# Side-chain substitutions in a minibinder against trigger factor

The target is the FKBP-type PPIase domain of trigger factor from Alcanivorax borkumensis.

Target sequence: GDRVNIDFKGLKDGEAFEGGTAEGQNLELGSGQMIPGFEDGIVGMKAGEEKDIDVTFPEDYQSEDLKGQAVVFHIKVNKVEGKALP

Starting minibinder sequence: NNYSLRKYRRNAFAYFFMLNGIFYRIIKEYRKKYGLSDEDVKIIRNYFKELQEEFMKMIKRVESEEEVDRLLDEFEEALDEFIERIVEFLQ

Co-folded model of the target and the binder:
Amino acid sequence: GDRVNIDFKGLKDGEAFEGGTAEGQNLELGSGQMIPGFEDGIVGMKAGEEKDIDVTFPEDYQSEDLKGQAVVFHIKVNKVEGKALP
Amino acid sequence: NNYSLRKYRRNAFAYFFMLNGIFYRIIKEYRKKYGLSDEDVKIIRNYFKELQEEFMKMIKRVESEEEVDRLLDEFEEALDEFIERIVEFLQ
């Protein structure tokens, strides 16, 4: 999968939560580092592009504050690194 | 107020958040492979949550980026040891 460098800010009920904000974070798409739906929302984004992604945390997620919750992530892709394979 | 340190702490918290995703998937994988009970999964998840909360509290108190990095290294070591014990127990 492609590697991206991103800024992200997650808002639950319009409020930022601890761990939901980062600048210059590297993420390898397809790695599974983030919850389901987050990485899928980034696929196809270009460097410099910004997008809001709606993500619902799994009901069996370990965080009591986040499990089952709908969160909006504002994403900015700073870089896209990787190569397309035929 | 250390602007650089505040940004560094925020990124450390995001790192813990990303590890939650990895841990969530590892647990789902082990549940299928080893047939973990709901109680086993709950115990494992609570340990991970408590470990993260403890380290996040310590990161809020440190006064340098170097101390943040040291705590992150200690967290990774503690997590690796925990995962090793789980794997050995299930073998």

Every structure and binding outcome described here comes from computation rather than experiment.

## 1. Glutamate in place of Arg10

The first design puts glutamate in place of Arg10, in helix 1 of a starting binder that has no reliable placement on the target. Predicted affinity is retained. Glu10 only grazes target Thr21, so the charge reversal seems to supply no anchor, and the starting sequence remains the working design.

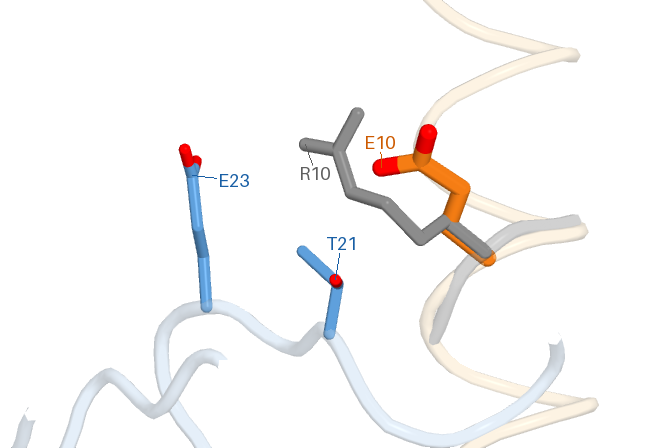
Glutamate (orange) in place of binder Arg10 (gray), with target Thr21 and Glu23 in blue. Each close-up shows one of several predicted models, with close polar atoms joined by dashes; some don't hold up in repeat predictions, and the text doesn't count them.

## 2. Arginine in place of Asn11

Next comes arginine in place of binder Asn11, a helix 1 residue whose contacts are likewise undefined. All told, this variant is predicted to bind more weakly than the working design. Its position on the target remains uncertain, so no contact explains the decline, and Asn11 stays.

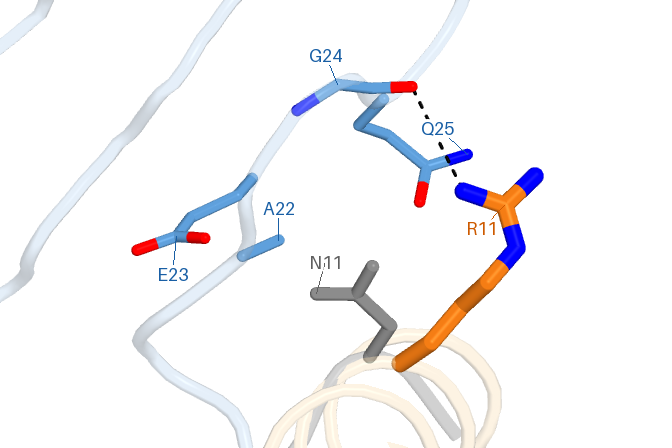
Arginine in place of binder Asn11, near target Ala22, Glu23, Gly24 and Gln25.

## 3. Methionine in place of Gly21

Methionine in place of Gly21 adds a side chain to helix 1 of the still unplaced binder. With this mutation, the binder is modelled to hold the target more tightly, and it becomes the working design. Met21 rests against target Met34, Ile35, Phe38 and Phe57, while its backbone hydrogen-bonds to target Tyr61. The flexible, nonpolar side chain probably anchors the helix in this hydrophobic patch.

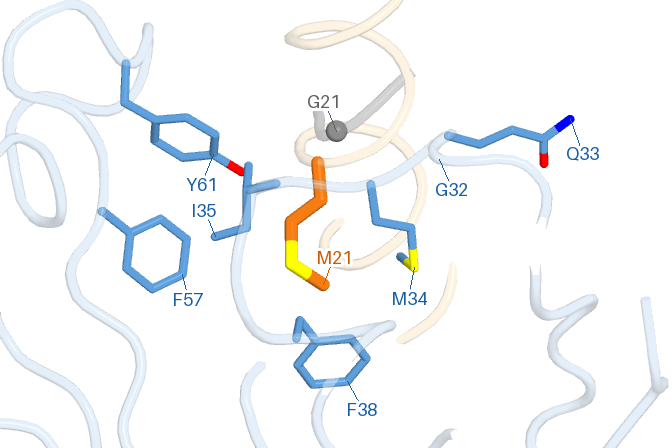
Methionine in place of binder Gly21, with target Met34, Ile35, Phe38, Phe57 and Tyr61.

## 4. Mutations at Phe13, Asn20 and Lys49

This design combines leucine in place of Phe13 and glycine in place of Asn20, both in binder helix 1, with arginine in place of Lys49 in helix 2. Phe13 lies against target Glu18, Asn20 hydrogen-bonds to target Gln62 through backbone and side chain, and Lys49 has no stable partner. Computed affinity rises above that of the working design, and all three mutations are carried forward.

Leu13 still meets target Glu18, the Gly20 backbone bonds to target Tyr61 and Gln62, and Arg49 brushes target Gln62 and Glu64. Binder Asn11, Arg45 and Phe48 gain contacts with target Gln25, Asp60 and Gln62, respectively, while binder Lys60 loses its salt bridge to target Glu18. Glycine may let the helix sit closer, but no mutation can be credited alone.

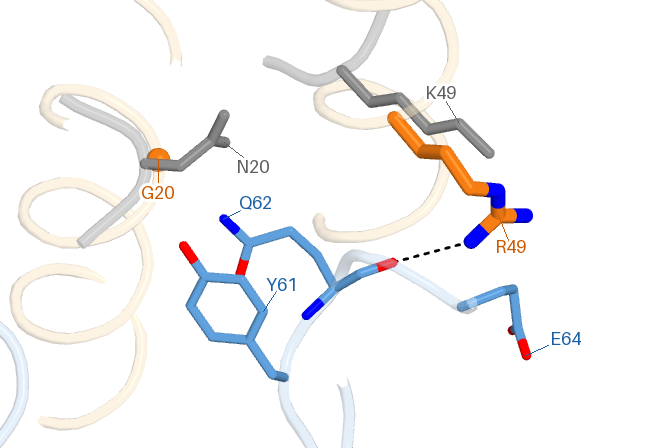
Glycine in place of binder Asn20 and arginine in place of Lys49, with target Tyr61, Gln62 and Glu64.

## 5. Tyrosine in place of Phe17

Tyrosine in place of binder Phe17 adds a hydroxyl to a helix 1 ring surrounded by target Phe8, Phe17, Gly19, Phe57, Leu66 and Phe73. Predicted affinity is diminished, and the working design keeps phenylalanine. Of those target partners, tyrosine retains only Gly19 and Leu66, and binder Met21 loses target Phe38. The aromatic pocket probably accommodates a polar hydroxyl poorly.

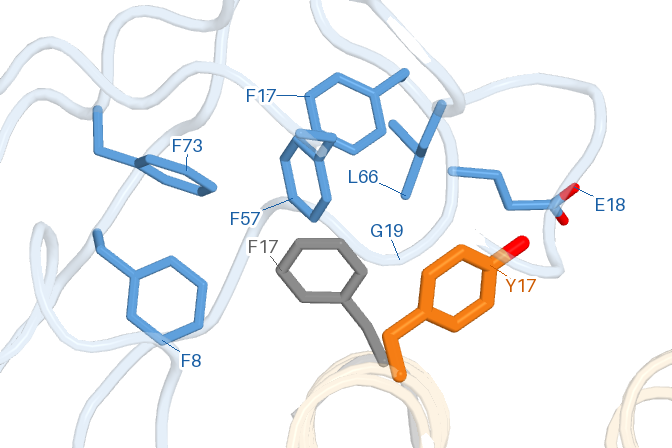
Tyrosine in place of binder Phe17, with target Phe8, Phe17, Gly19, Phe57, Leu66 and Phe73.

## 6. Methionine in place of Arg25

Methionine in place of binder Arg25 removes a helix 1 side chain that touches target Gln33 and hydrogen-bonds to the backbone of target Gly32. Overall, the variant is predicted to bind more strongly and becomes the working design. Met25 lies against target Gln33, Met34 and Ile35, and binder Arg31 gains a salt bridge to target Asp60. Extending the nonpolar surface beside binder Met21 apparently outweighs the lost hydrogen bond.

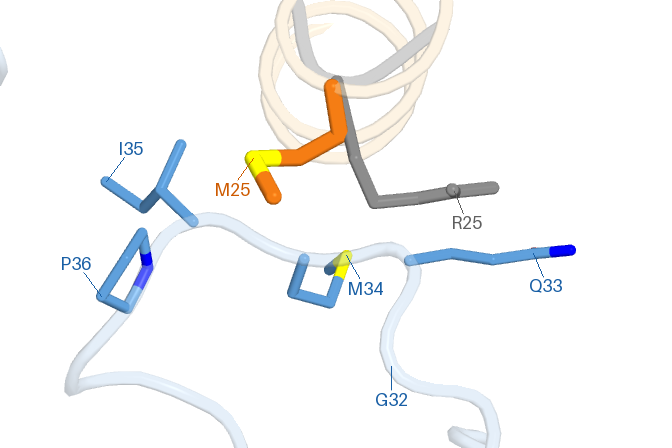
Methionine in place of binder Arg25, with target Gly32, Gln33, Met34 and Ile35.

## 7. Histidine in place of Tyr15

Histidine in place of binder Tyr15 alters a helix 1 residue that only skims target Gln25. With this change, modelled binding matches that of the working design, which stands. His15 skims the same residue, suggesting a peripheral position, although binder Arg31 loses its salt bridge to target Asp60.

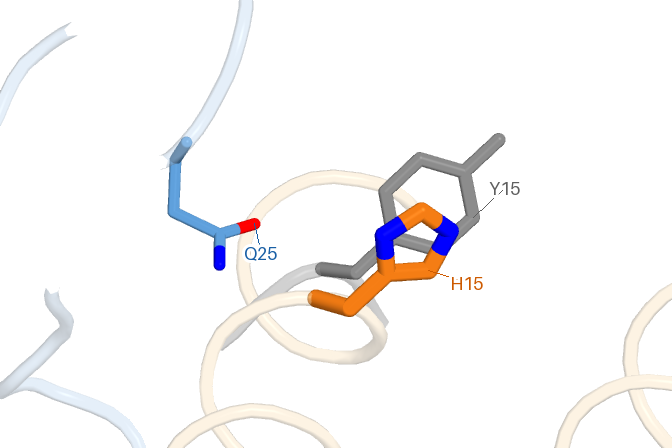
Histidine in place of binder Tyr15, beside target Gln25.

## 8. Mutations at Arg10, Ile22 and Phe23

Binder helix 1 receives glutamate in place of Arg10, proline in place of Ile22 and isoleucine in place of Phe23. Arg10 contacts target Thr21, Ile22 rests on target Gln33 and Met34, and Phe23 grazes target Gln62. Expected affinity sinks far below that of the working design, and none of the mutations is kept.

Glu10 scarcely reaches target Thr21, Pro22 retains only target Gln33, and Ile23 has no lasting contact. Binder Met21 trades target Phe38 for Pro36, Pro58 and Tyr61, while binder Phe17 and Met18 lose target Phe8 and Gln25, respectively. Proline, which lacks the amide hydrogen used in helical bonding, plausibly distorts the helix, though its effect is not isolated.

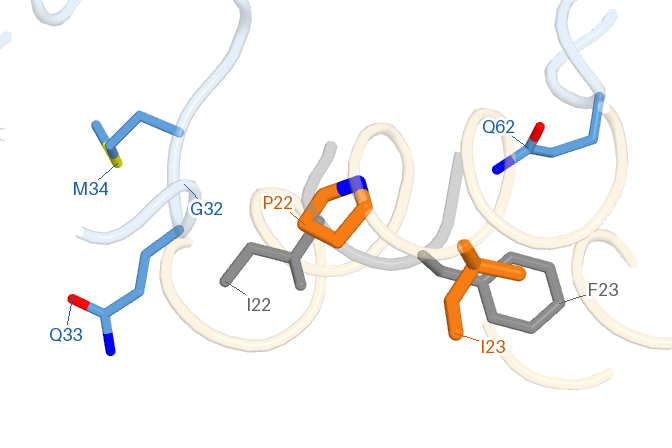
Proline in place of binder Ile22 and isoleucine in place of Phe23, with target Gln33, Met34 and Gln62.

## 9. Tyrosine in place of Met18

Tyrosine in place of binder Met18 changes a helix 1 residue nestled against target Phe8, Gln25 and Met34. Computed affinity is reduced relative to the working design, so methionine stays. Tyr18 touches target Leu27 and Met34, while binder Ile22 loses target Gln33 and Met34, and binder Lys7 loses target Glu23. The rigid ring may displace its neighbours where methionine can bend to fit.

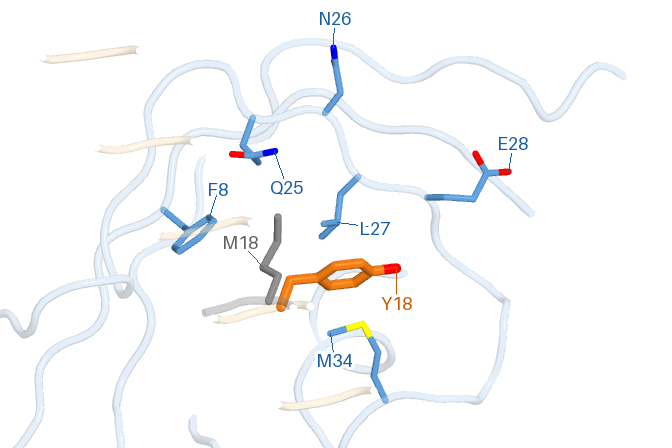
Tyrosine in place of binder Met18, with target Phe8, Gln25, Leu27 and Met34.

## 10. Threonine in place of Arg10

Threonine in place of binder Arg10 shortens the side chain lying against target Thr21. On balance, the variant is predicted to bind no differently, and arginine stays. Thr10 makes only glancing contact there. Binder Arg31 and Arg49 lose salt bridges while binder Lys60 gains one, suggesting that these charged pairings are somewhat interchangeable.

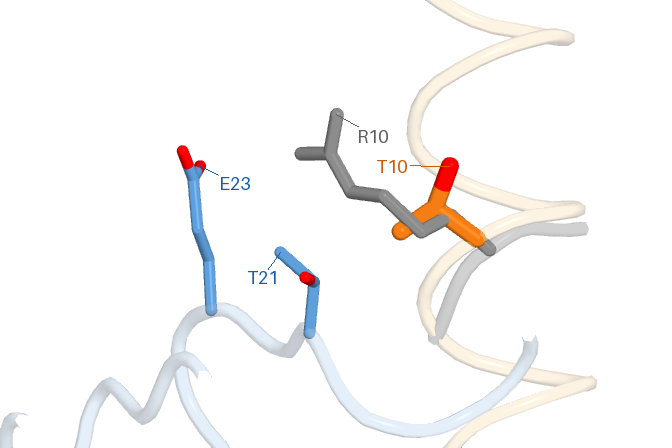
Threonine in place of binder Arg10, with target Thr21 and Glu23.

## 11. Mutations at Lys7, Phe48 and Arg49

This design has isoleucine in place of Lys7 in binder helix 1, with leucine in place of Phe48 and asparagine in place of Arg49 in helix 2. Lys7 forms a salt bridge with target Glu23, Phe48 contacts target Gln62, and Arg49 bonds to that glutamine's backbone and pairs with target Glu64. With these mutations, the binder is modelled to hold more loosely, and the working design stands.

Ile7 has no steady partner, while Leu48 and Asn49 both touch target Gln62. Binder Leu13 and Arg31 also lose contacts, though binder Lys60 gains a salt bridge. Removing positive charges that face acidic target residues may contribute, but the individual effects cannot be separated.

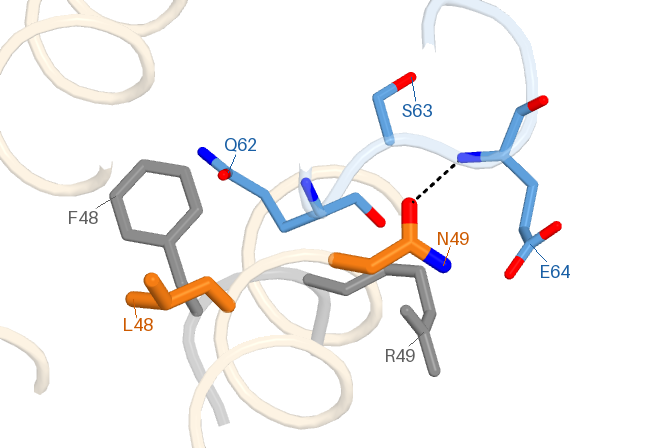
Asparagine in place of binder Arg49 and leucine in place of Phe48, with target Gln62, Ser63 and Glu64.

## 12. Tyrosine in place of Leu13

Tyrosine in place of binder Leu13 returns an aromatic ring to the position touching target Glu18. Predicted affinity falls below that of the working design, so leucine stays. Tyr13 keeps the contact, but binder Arg10 loses target Thr21. A bulky ring may fit less well here, although the contacts offer little explanation.

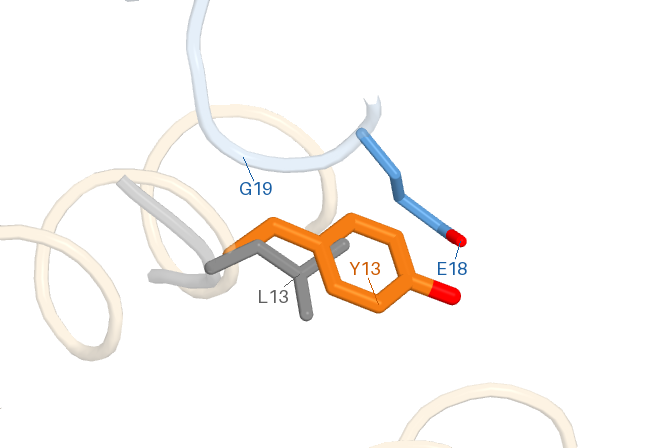
Tyrosine in place of binder Leu13, with target Glu18 and Gly19.

## 13. Glycine in place of Ala14

Glycine in place of binder Ala14 removes a helix 1 methyl group that sits against target Phe8 and Ala22. Predicted affinity is improved, and this becomes the working design. Gly14 lightly brushes target Phe8, Gly19, Thr21 and Ala22. These contacts do not explain the gain, though losing the methyl may allow a closer approach.

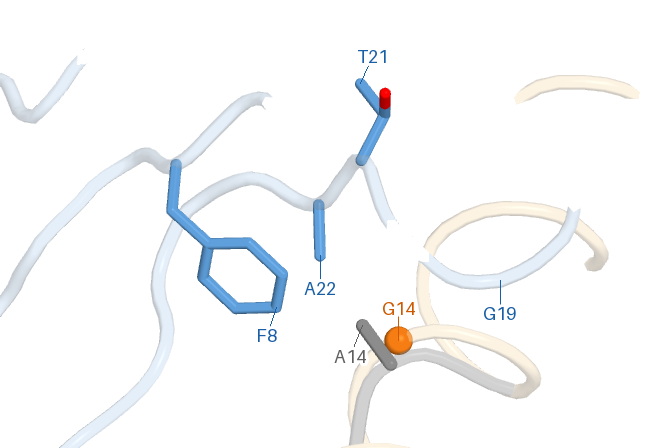
Glycine in place of binder Ala14, with target Phe8, Gly19, Thr21 and Ala22.

## 14. Arginine in place of Lys60

Arginine in place of binder Lys60 changes a helix 2 residue that, in the current working design, forms a salt bridge with target Glu18. All told, the variant is expected to bind about equally well, and lysine stays. Arg60 makes the same bridge, so either positive side chain appears to serve.

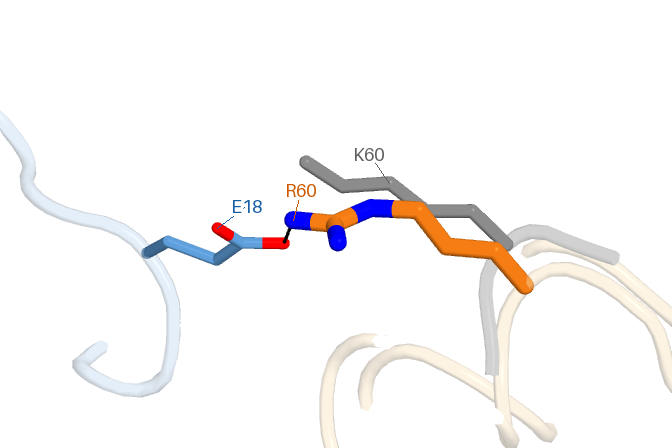
Arginine in place of binder Lys60, beside target Glu18.

## 15. Aspartate in place of Gln52

Aspartate in place of binder Gln52 adds negative charge at a helix 2 position without persistent target contact. With this mutation, computed binding resembles that of the working design, which is kept. Asp52 also finds no partner, which probably explains the tolerance, although binder Arg45 loses its packing against target Asp60.

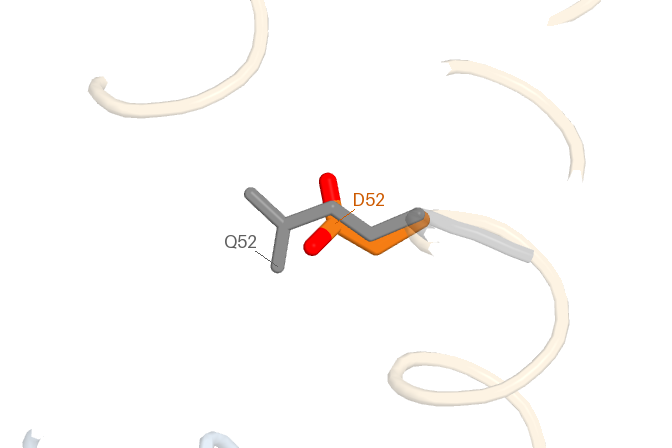
Aspartate in place of binder Gln52, with no target residue near enough to draw.

## 16. Lysine in place of Arg9

Lysine in place of binder Arg9 preserves the charge at a helix 1 position with no stable target partner. Predicted affinity stays level with that of the working design, and arginine remains. Lys9 is similarly unengaged, as might be expected of a conservative change outside the interface, and binder Arg45 again loses packing against target Asp60.

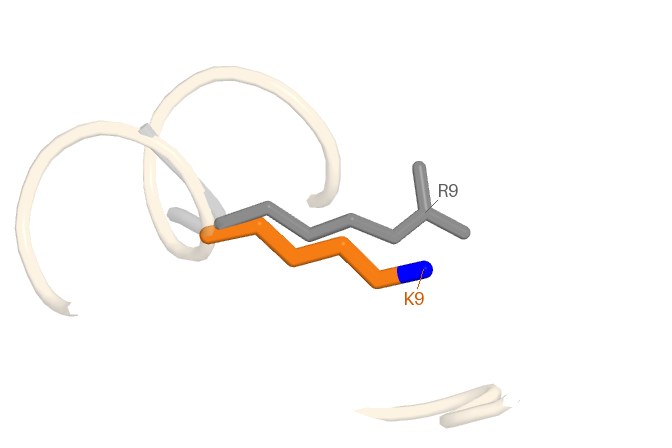
Lysine in place of binder Arg9, with no target residue close enough to show.

## The final design and what the predictions favor

The best design overall is the thirteenth, which carries Leu13, Gly14, Gly20, Met21, Met25 and Arg49. It has a confidently modelled interface and is predicted to bind far better than the starting binder.

Final sequence: NNYSLRKYRRNALGYFFMLGMIFYMIIKEYRKKYGLSDEDVKIIRNYFRELQEEFMKMIKRVESEEEVDRLLDEFEEALDEFIERIVEFLQ

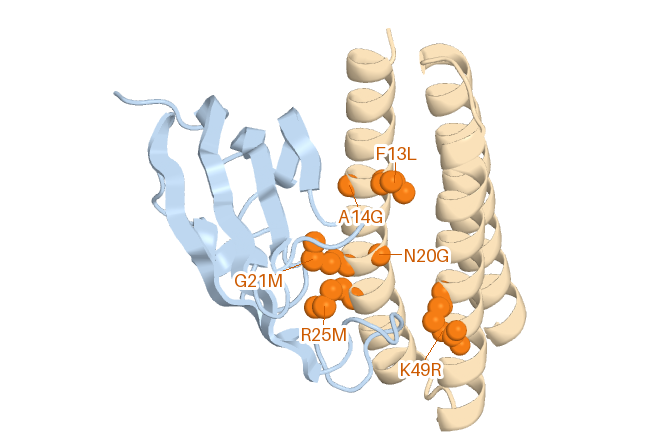
The final complex, with the target pale blue, the binder pale orange and side chains that differ from the start as orange spheres.

The predictions favor a nonpolar face on binder helix 1. Binder Phe17 occupies the target's aromatic pocket, while flexible methionines at 18, 21 and 25, together with Ile22, cover the hydrophobic surface around target Met34. Glycine is favored over alanine at binder position 14. Leucine at 13 and glycine at 20 also appear suitable, although their benefit arises only in a combined design.

Polar contacts surround this core. Binder Tyr24 hydrogen-bonds to target Asp60, and positive binder residues meet target acids: Lys7 with Glu23, Arg31 and Arg45 with Asp60, and Lys60 with Glu18. Some of these bridges come and go with little predicted effect, and the single mutations tried at binder positions 9, 10, 15, 52 and 60 are roughly neutral.

The predictions disfavor tyrosine at binder positions 13, 17 and 18, arginine at 11, and the joint replacement of Lys7, Phe48 and Arg49. The largest predicted loss accompanies the combination containing proline at 22, which argues for keeping the contact helix unbroken.